# Reading a Nanobody Interface on an Archaeal Protein

The surface to be covered is a patch of helix and loop on the formylmethanofuran dehydrogenase subunit E domain-containing protein from Archaea. Acidic side chains ring greasy ones here, and a nanobody reaches them with its three variable loops, CDR1, CDR2 and CDR3. All structures and binding changes below are a model's predictions, not observations.

Target sequence: MSVKMKSIDINELNIDELIEKGIAFHGHLGPFLVVGIKMGIIALKELNSSGYSDMSVLVETGTTPPISCLTDGIQVSTGCTLGKGNIKVITNKKPKAVFTREGKTLAIELKSEILRKIQKSGAVEESAGRIAKMTDEELFNAKVIFNSKREEEGE

Starting nanobody, the first working design: EVQLQASGGGLVQAGGSLRLSCAASGSSFTPVIMAWYRQSPGKERELVAKSMFGRTKYADSVKGRFTISNDAAKNTVDLQMNSLKPEDTAVYYCNALVSTPGSGGRRSYNVWGQGTQVTVSS

Predicted starting complex, target first:
Amino acid sequence: MSVKMKSIDINELNIDELIEKGIAFHGHLGPFLVVGIKMGIIALKELNSSGYSDMSVLVETGTTPPISCLTDGIQVSTGCTLGKGNIKVITNKKPKAVFTREGKTLAIELKSEILRKIQKSGAVEESAGRIAKMTDEELFNAKVIFNSKREEEGE
Amino acid sequence: EVQLQASGGGLVQAGGSLRLSCAASGSSFTPVIMAWYRQSPGKERELVAKSMFGRTKYADSVKGRFTISNDAAKNTVDLQMNSLKPEDTAVYYCNALVSTPGSGGRRSYNVWGQGTQVTVSS
């Protein structure tokens, strides 16, 4: 017998439903929670991942809020969790996460101008709403930074 | 601490219209999601419409007939119900997910209003 892990259907992702789940998990709505949710959605799509156990994440925020709250957003959208050991956090004070699946590595970082706008705003719920409405291209620098071919395993 | 007051229910003929209103009150809170649900006798409560960040979602059974709108300055959410049918007869409840300051930072929680009866006669 085997235990079957759930799979995320990337064609059925709904950001509003994920934000609601994120608020329930995280305890409140903030802009970095939404940032993390969006990073996870990008990573699932770009890595063609079913989430949960099918990906690993390195978050570069450290554990000091508010920026570190994007870690919770990533956990909510991807199903990568501390308990499964497939998300880790290092203290680098960057709003950045690195996602890896099957030899492909994707780095996603919040643009500096967006970070500054969030930091100037005192209205965290309004800021979260603005982030939720913006496009991925407006918010992030995203790059595939390593990609090994399938045939490399045969070498 | 946050309270929701719903109004605008009543009796209306099929094909008619009603406008429900829900006002949130309390100190130091921000509505994040505002919604309308309904419950007919013998059935489970179902989502009718909700609004978050200006985006709306409707139950299939009410699309094109009902419109949710909110006024953030007044902390109100209204449900305009047009082309009413007898199957729309239900108790209508407003719901809000609100954000408040807490001892460890901000927190969010759901608040439910008292129901308001809508009856649509043939």

Residues are counted sequentially along each chain. In the starting pose, the target offers acidic Asp16, Glu17, Glu20 and Glu125, hydrophobic Ile19, Ile23, Leu29 and Ala132, and the backbone of Gly27. Each design below starts from the working design, which changes only when a design is predicted to bind better.

## CDR2 and CDR3 beside the acidic residues

Problem: What happens when CDR2 takes Arg55→Pro and CDR3 takes Arg106→Lys?

Solution: The pair is predicted to diminish binding greatly, so the working design stays. The binder's Arg55 had packed against and formed a salt bridge with target Asp16, while Arg106 had paired with Glu125. The model finds no reliable pose for the new version. Proline's lack of charge opposite Asp16 is a likely factor, since Lys106 remains positive.

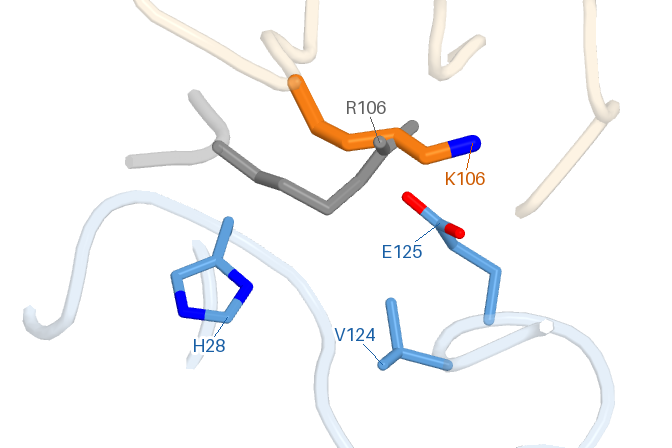
Close-up of Arg106→Lys near target His28, Val124 and Glu125, with the old side chain gray, the new one orange and the target blue. These views use one predicted model apiece and draw its polar contacts as dashes; the text counts only contacts that most of the models share.

Problem: Can larger aromatics serve in Phe53→Trp (CDR2) and Ser99→Trp (CDR3), alongside Arg106→Thr?

Solution: Predicted binding is far weaker, and the working design is kept. Phe53 had packed on target Ile19, Leu29, Gly129 and Ala132, its backbone bonding to Lys133. Ser99 had packed on and hydrogen-bonded to Glu125, which Arg106 also held by a salt bridge. No dependable pose replaces these contacts. Uncharged Thr106 probably costs the attraction to Glu125, but the three replacements cannot be separated.

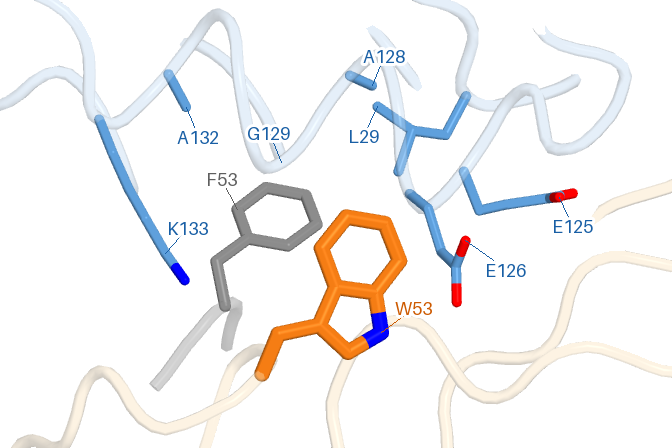
Phe53→Trp, laid onto the earlier design's pose, with target Leu29, Gly129, Ala132 and Lys133 among the residues drawn.

Problem: Does CDR2 tolerate smaller, uncharged side chains, Met52→Ala and Arg55→Val?

Solution: This design is expected to reduce affinity sharply and is set aside. Met52 had packed on the target's Asp16 and Ile19, and Arg55 had formed its salt bridge with Asp16. The new placement is too uncertain to read. Both edits remove bulk and one removes charge, which plausibly weakens this corner.

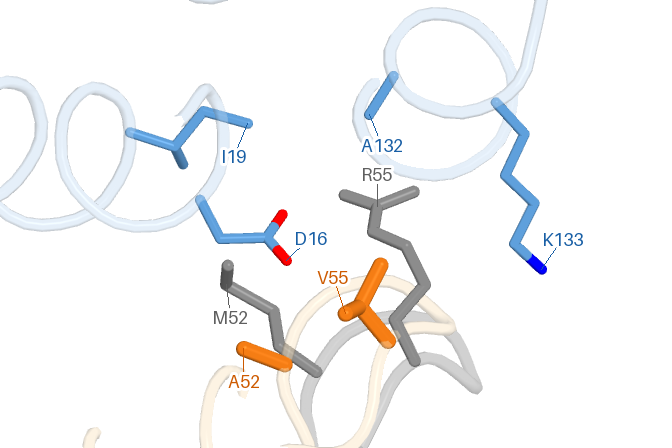
Met52→Ala and Arg55→Val, laid onto the earlier design's pose, near target Asp16, Ile19, Ala132 and Lys133.

## CDR1 and CDR3 around Leu29

Problem: How do two hydrophobic swaps fare, Val32→Ala in CDR1 and Leu97→Ile in CDR3?

Solution: Poorly: binding is predicted to drop by a large margin, and neither swap is carried forward. Val32 had packed on target Leu29, and Leu97 on Ile23. The model offers no trusted pose afterwards. Alanine's smaller hydrophobic surface may contribute, though the isoleucine came with it and its share is unknown.

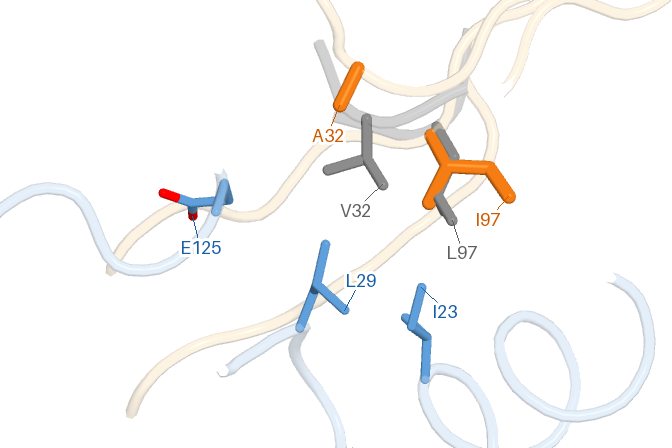
Val32→Ala and Leu97→Ile, laid onto the earlier design's pose, near target Ile23, Leu29 and Glu125.

Problem: What follows from Thr30→Ile in CDR1, Arg55→Lys in CDR2 and Ser99→Asn in CDR3, made together?

Solution: Much weaker predicted binding follows, and the working design is unchanged. Thr30 had packed on Glu125, Ser99 had packed on and hydrogen-bonded to that same target residue, and Arg55 had paired with Asp16. The variant's pose is not credible enough to show what replaced them. Lys55 keeps the positive charge and Asn99 stays polar, so the contacts leave the size of the loss unexplained.

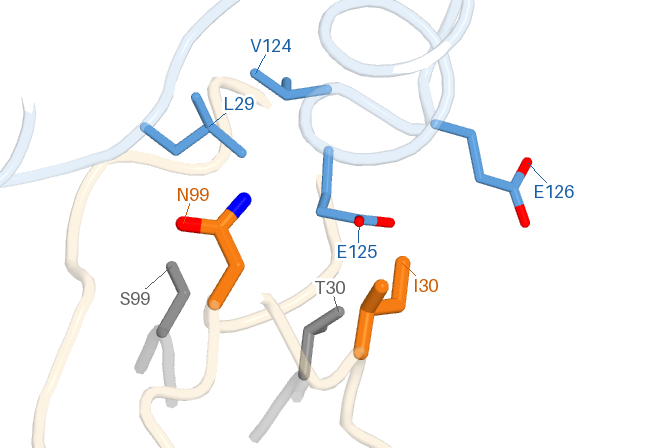
Thr30→Ile and Ser99→Asn near target Leu29, Val124, Glu125 and Glu126.

## Arg55 and its neighbors

Problem: Can Arg55→Glu in CDR2 work beside Arg107→Tyr in CDR3?

Solution: The combination is predicted to diminish binding severely, so Arg55 and Arg107 remain. Arg55 had its salt bridge with target Asp16, whereas Arg107 made only slight contact with Gly27 and His28. No firm pose emerges. Glutamate probably repels Asp16, as both are negatively charged.

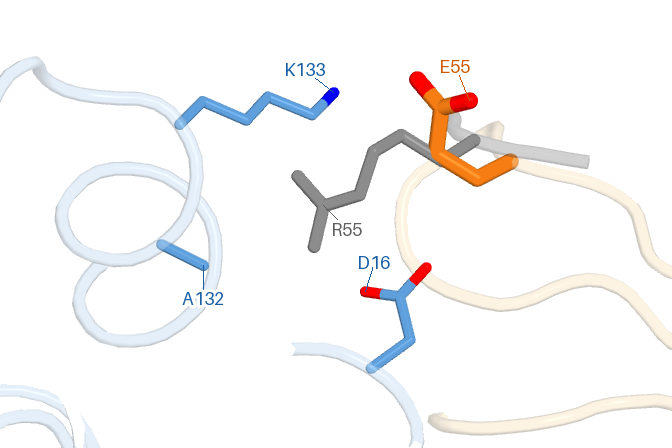
Arg55→Glu near target Asp16, Ala132 and Lys133.

Problem: Do Thr30→Ile and Arg55→Lys fare differently when Ser99 is left alone?

Solution: Affinity is still expected to fall heavily, and both replacements are dropped. Again the model cannot place the binder with confidence, so the fate of Thr30's packing on Glu125 and Arg55's salt bridge with Asp16 is unclear. Asparagine at position 99 is evidently not needed for a large predicted loss. Lysine preserves the charge, so charge alone does not account for the result.

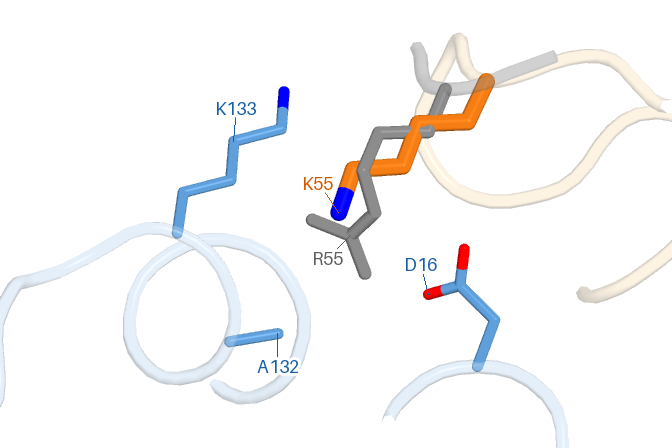
Arg55→Lys near target Asp16, Ala132 and Lys133.

Problem: What if two arginines become hydrophobic, Arg55→Val in CDR2 and Arg107→Ile in CDR3?

Solution: Predicted binding is again far weaker, and the arginines stay. Arg55 had packed on and paired with target Asp16; Arg107 had only brushed Gly27 and His28. The resulting pose is unreliable. Valine cannot form a salt bridge with Asp16, a plausible part of the loss.

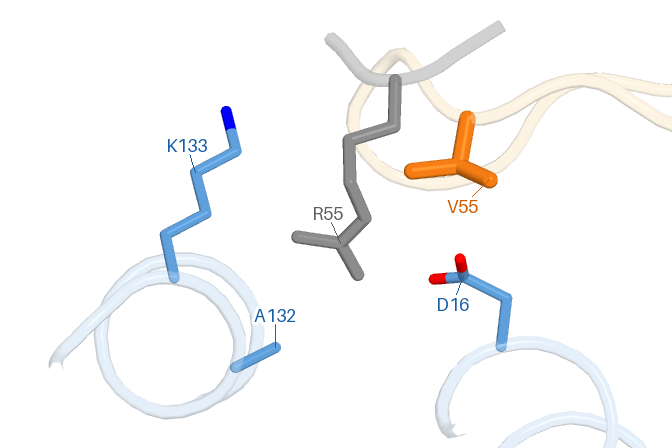
Arg55→Val near target Asp16, Ala132 and Lys133.

## CDR1 and CDR2 across the two helices

Problem: Do extra polar groups help, through Thr30→Arg in CDR1 and Phe53→Tyr in CDR2?

Solution: They are predicted to weaken binding, plainly though not drastically, and are not kept. Arg30 loses Thr30's packing on target Glu125 and finds no lasting contact. Tyr53 gains a hydrogen bond to Asp16 and packing on Lys133, retains its backbone bond to Lys133, but gives up Leu29. Nearby, Met52 gains packing on Glu20 while Ile33 loses it. The lost packing may outweigh the new hydrogen bond.

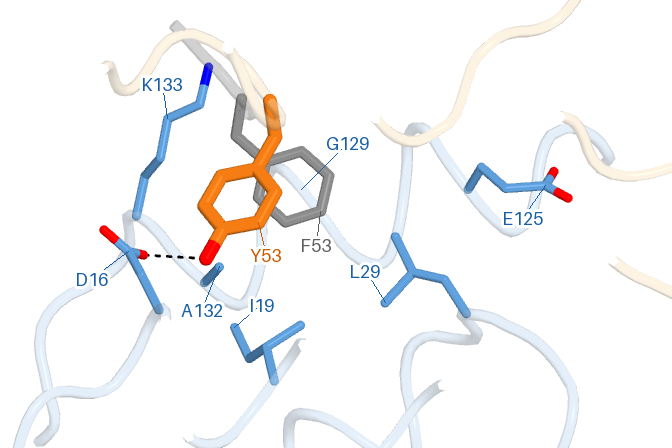
Phe53→Tyr near target residues including Asp16, Ile19, Leu29, Ala132 and Lys133.

Problem: What do Thr30→Phe and Val32→Ile in CDR1 do together with Lys57→Tyr in CDR2?

Solution: They are predicted to boost binding, and all three join the working design. Phe30 packs on target Glu125 and Glu126, where Thr30 touched only Glu125. Ile32 keeps Leu29 and adds Ile23. Tyr57 trades Lys57's salt bridge with Glu17 for packing on and a hydrogen bond to Asp16. The larger side chains probably cover more of the target, though no single one can claim the gain.

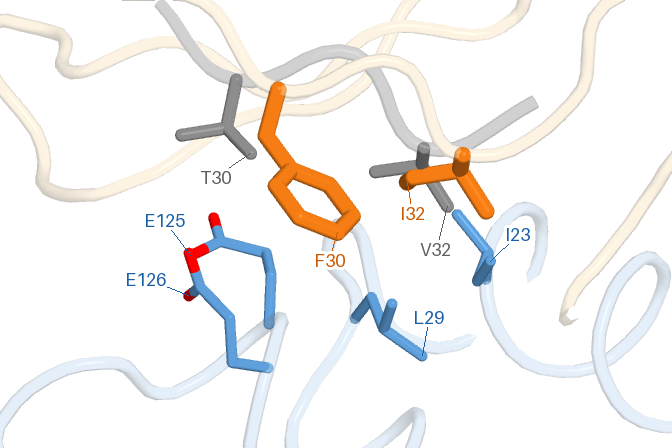
Thr30→Phe and Val32→Ile near target Ile23, Leu29, Glu125 and Glu126.

## CDR3 along the Gly27 to Leu29 loop

Problem: Can CDR3 accept Arg106→Leu and Ser108→Tyr?

Solution: Affinity is expected to be much reduced, so the working design holds. Arg106 had packed on and paired with target Glu125, while Ser108 lay lightly against Ile23, Gly27, His28 and Leu29. The model gives no convincing new pose. Leucine's missing positive charge is a reasonable suspect, with tyrosine's added bulk unresolved.

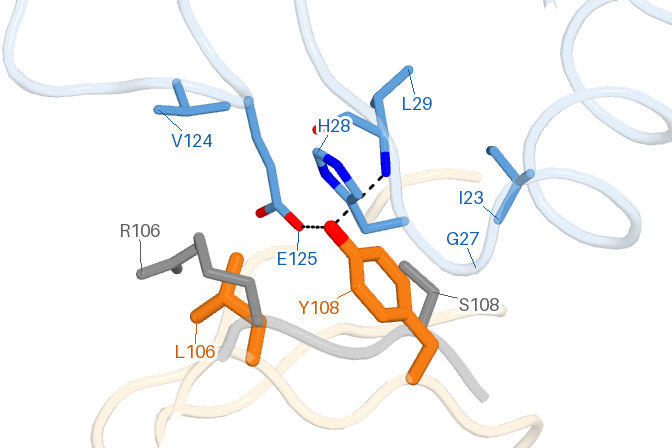
Arg106→Leu and Ser108→Tyr near target residues including Gly27, His28, Leu29 and Glu125.

Problem: What changes with Tyr57→Gln in CDR2 plus Ser99→Asn and Ser108→Gly in CDR3?

Solution: Predicted binding is far weaker, and none of the three is retained. CDR3 actually gains: Asn99 keeps Glu125, packs on target Leu29 and hydrogen-bonds to its backbone, while Gly108 makes a backbone-to-backbone bond with Gly27. But Gln57 loses Tyr57's contacts with Asp16, and Phe30 no longer packs on Glu126. The loss of the aromatic ring at position 57 may matter most, though the design does not isolate it.

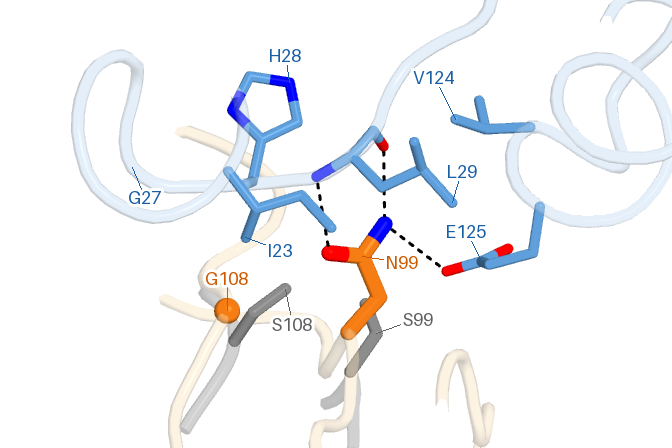
Ser99→Asn and Ser108→Gly near target residues including Gly27, His28, Leu29 and Glu125.

Problem: How does CDR3 respond to Ser99→Gln with Arg106→Lys?

Solution: This design is expected to enhance affinity, and both replacements are carried forward. Gln99 keeps its hydrogen bond to target Glu125, adds one to the backbone of Leu29, and packs on His28, Leu29 and Glu125. Lys106 preserves the salt bridge with Glu125 and packs on His28 and Val124. The side chain of Ser108 also bonds to Gly27's backbone. Glutamine's greater length likely helps it reach more of the loop.

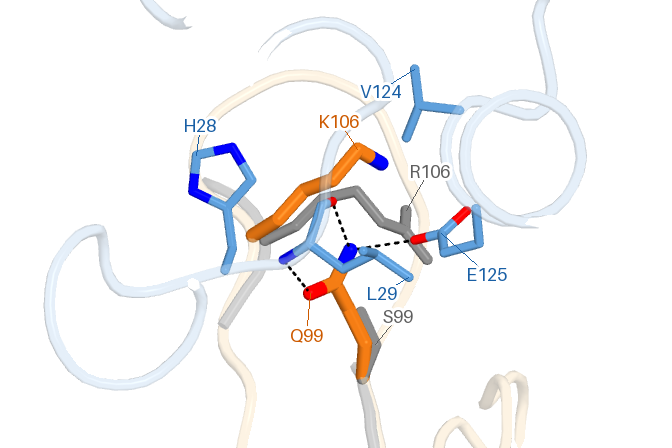
Ser99→Gln and Arg106→Lys near target His28, Leu29, Val124 and Glu125.

## Across all three loops

Problem: What happens if Phe30→Thr in CDR1 and Gln99→Ser in CDR3 restore the starting residues?

Solution: Binding is predicted to diminish greatly, so Phe30 and Gln99 stay. Thr30 makes only passing contact with target Glu125, and Ser99 keeps Glu125 but loses His28 and Leu29. Ile32's packing on Ile23, Lys106's on Val124 and Ser108's side-chain bond to Gly27 also vanish. Two smaller side chains probably leave more of the surface uncovered.

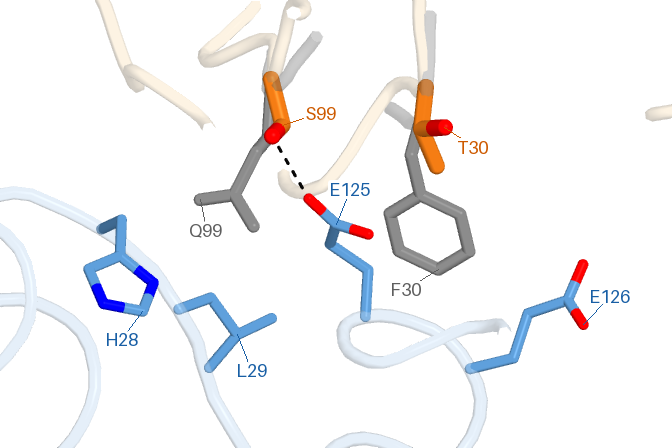
Phe30→Thr and Gln99→Ser near target His28, Leu29, Glu125 and Glu126.

Problem: Do Pro101→Ser and Ser103→Thr, both in CDR3, make any difference?

Solution: Yes, predicted binding is stronger, and both enter the working design. Neither position holds a steady contact with the target before or after. The contacts therefore do not explain the gain, nor show which replacement matters.

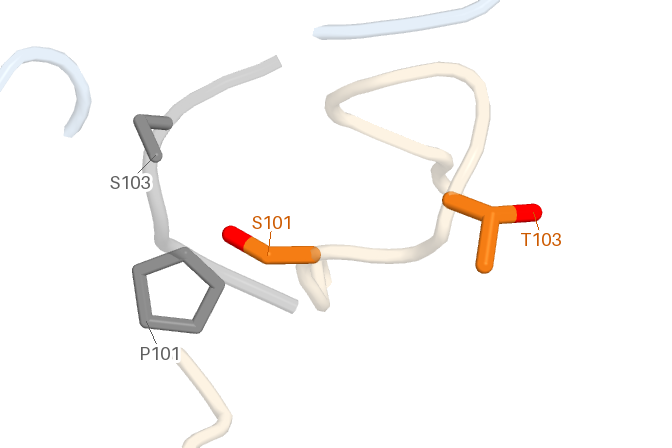
Pro101→Ser and Ser103→Thr, with the old binder laid onto the new pose and no target residue close enough to draw.

Problem: Will CDR3 accept Leu97→Ser and Ser108→Arg?

Solution: The pair is expected to reduce affinity strongly, and the working design keeps Leu97 and Ser108. Leu97 had packed on target Ile23, and Ser108 had shared a backbone-to-backbone hydrogen bond with Gly27. What follows cannot be modelled confidently. Small, polar serine is a poor match for hydrophobic Ile23, which may be part of the cause.

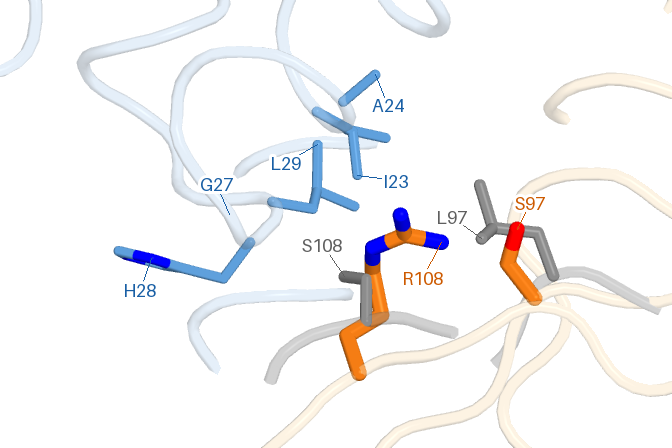
Leu97→Ser and Ser108→Arg, laid onto the earlier design's pose, near target Ile23, Ala24, Gly27, His28 and Leu29.

Problem: Are the aromatics needed in full, or can Phe30→Ser in CDR1 and Tyr57→Phe in CDR2 stand in?

Solution: Predicted binding is plainly weaker, and neither replacement is kept. Ser30 still packs on target Glu125, but Phe57 loses Tyr57's packing on Asn14 and Asp16 and its hydrogen bond to Asp16. Ile32 exchanges Ile23 for Glu125, and Arg55 drops a side-chain bond to Ala132's backbone. Phenylalanine has no hydroxyl for hydrogen bonding, a likely contributor.

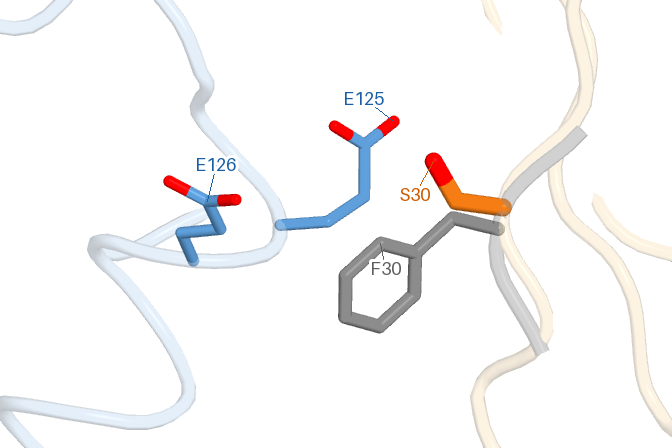
Phe30→Ser near target Glu125 and Glu126.

## What this target wants from a binder

The best design overall is the one carrying Phe30, Ile32, Tyr57, Gln99, Ser101, Thr103 and Lys106. Its predicted binding is far stronger than the starting nanobody's, and its modelled interface is confident.

Final sequence: EVQLQASGGGLVQAGGSLRLSCAASGSSFFPIIMAWYRQSPGKERELVAKSMFGRTYYADSVKGRFTISNDAAKNTVDLQMNSLKPEDTAVYYCNALVQTSGTGGKRSYNVWGQGTQVTVSS

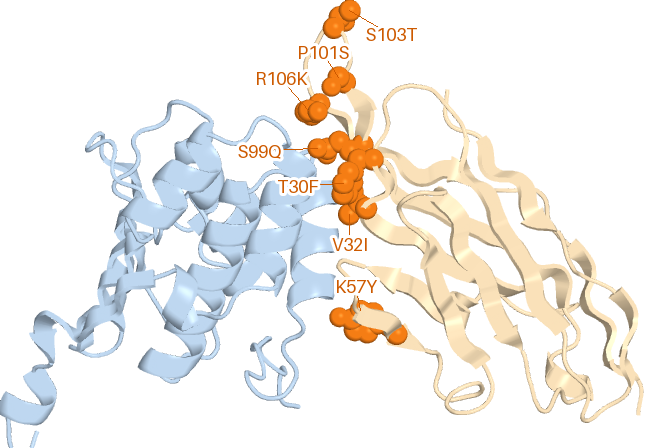
The whole final complex, target pale blue and binder pale orange, with side chains that differ from the start as orange spheres.

The predictions favor positive charge facing the target's acids. Arg55 opposite Asp16 looks hardest to replace: proline, valine, lysine and glutamate all came out much weaker, though always with other edits. At position 106, lysine serves in the best design, while uncharged threonine and leucine appeared only in weaker ones.

They also favor hydrophobic side chains of the right size: Phe30 near Glu125, Ile32 on Ile23 and Leu29, Met52 on Asp16 and Ile19, Phe53 between the helices, and Leu97 on Ile23. Smaller or more polar choices there lost ground, but so did Trp53 and Ile97, so bulk or greasiness alone is not enough.

Tyr57 suits Asp16 by packing and hydrogen bonding together; glutamine and phenylalanine each lost both. Gln99 suits the loop at His28 and Leu29 while holding Glu125. Ser108, beside Gly27, is best left small, though glycine's effect there is unresolved. Avoid negative charge near Asp16. Because nearly every design combined replacements, single-edit tests would be the best next check on each lesson.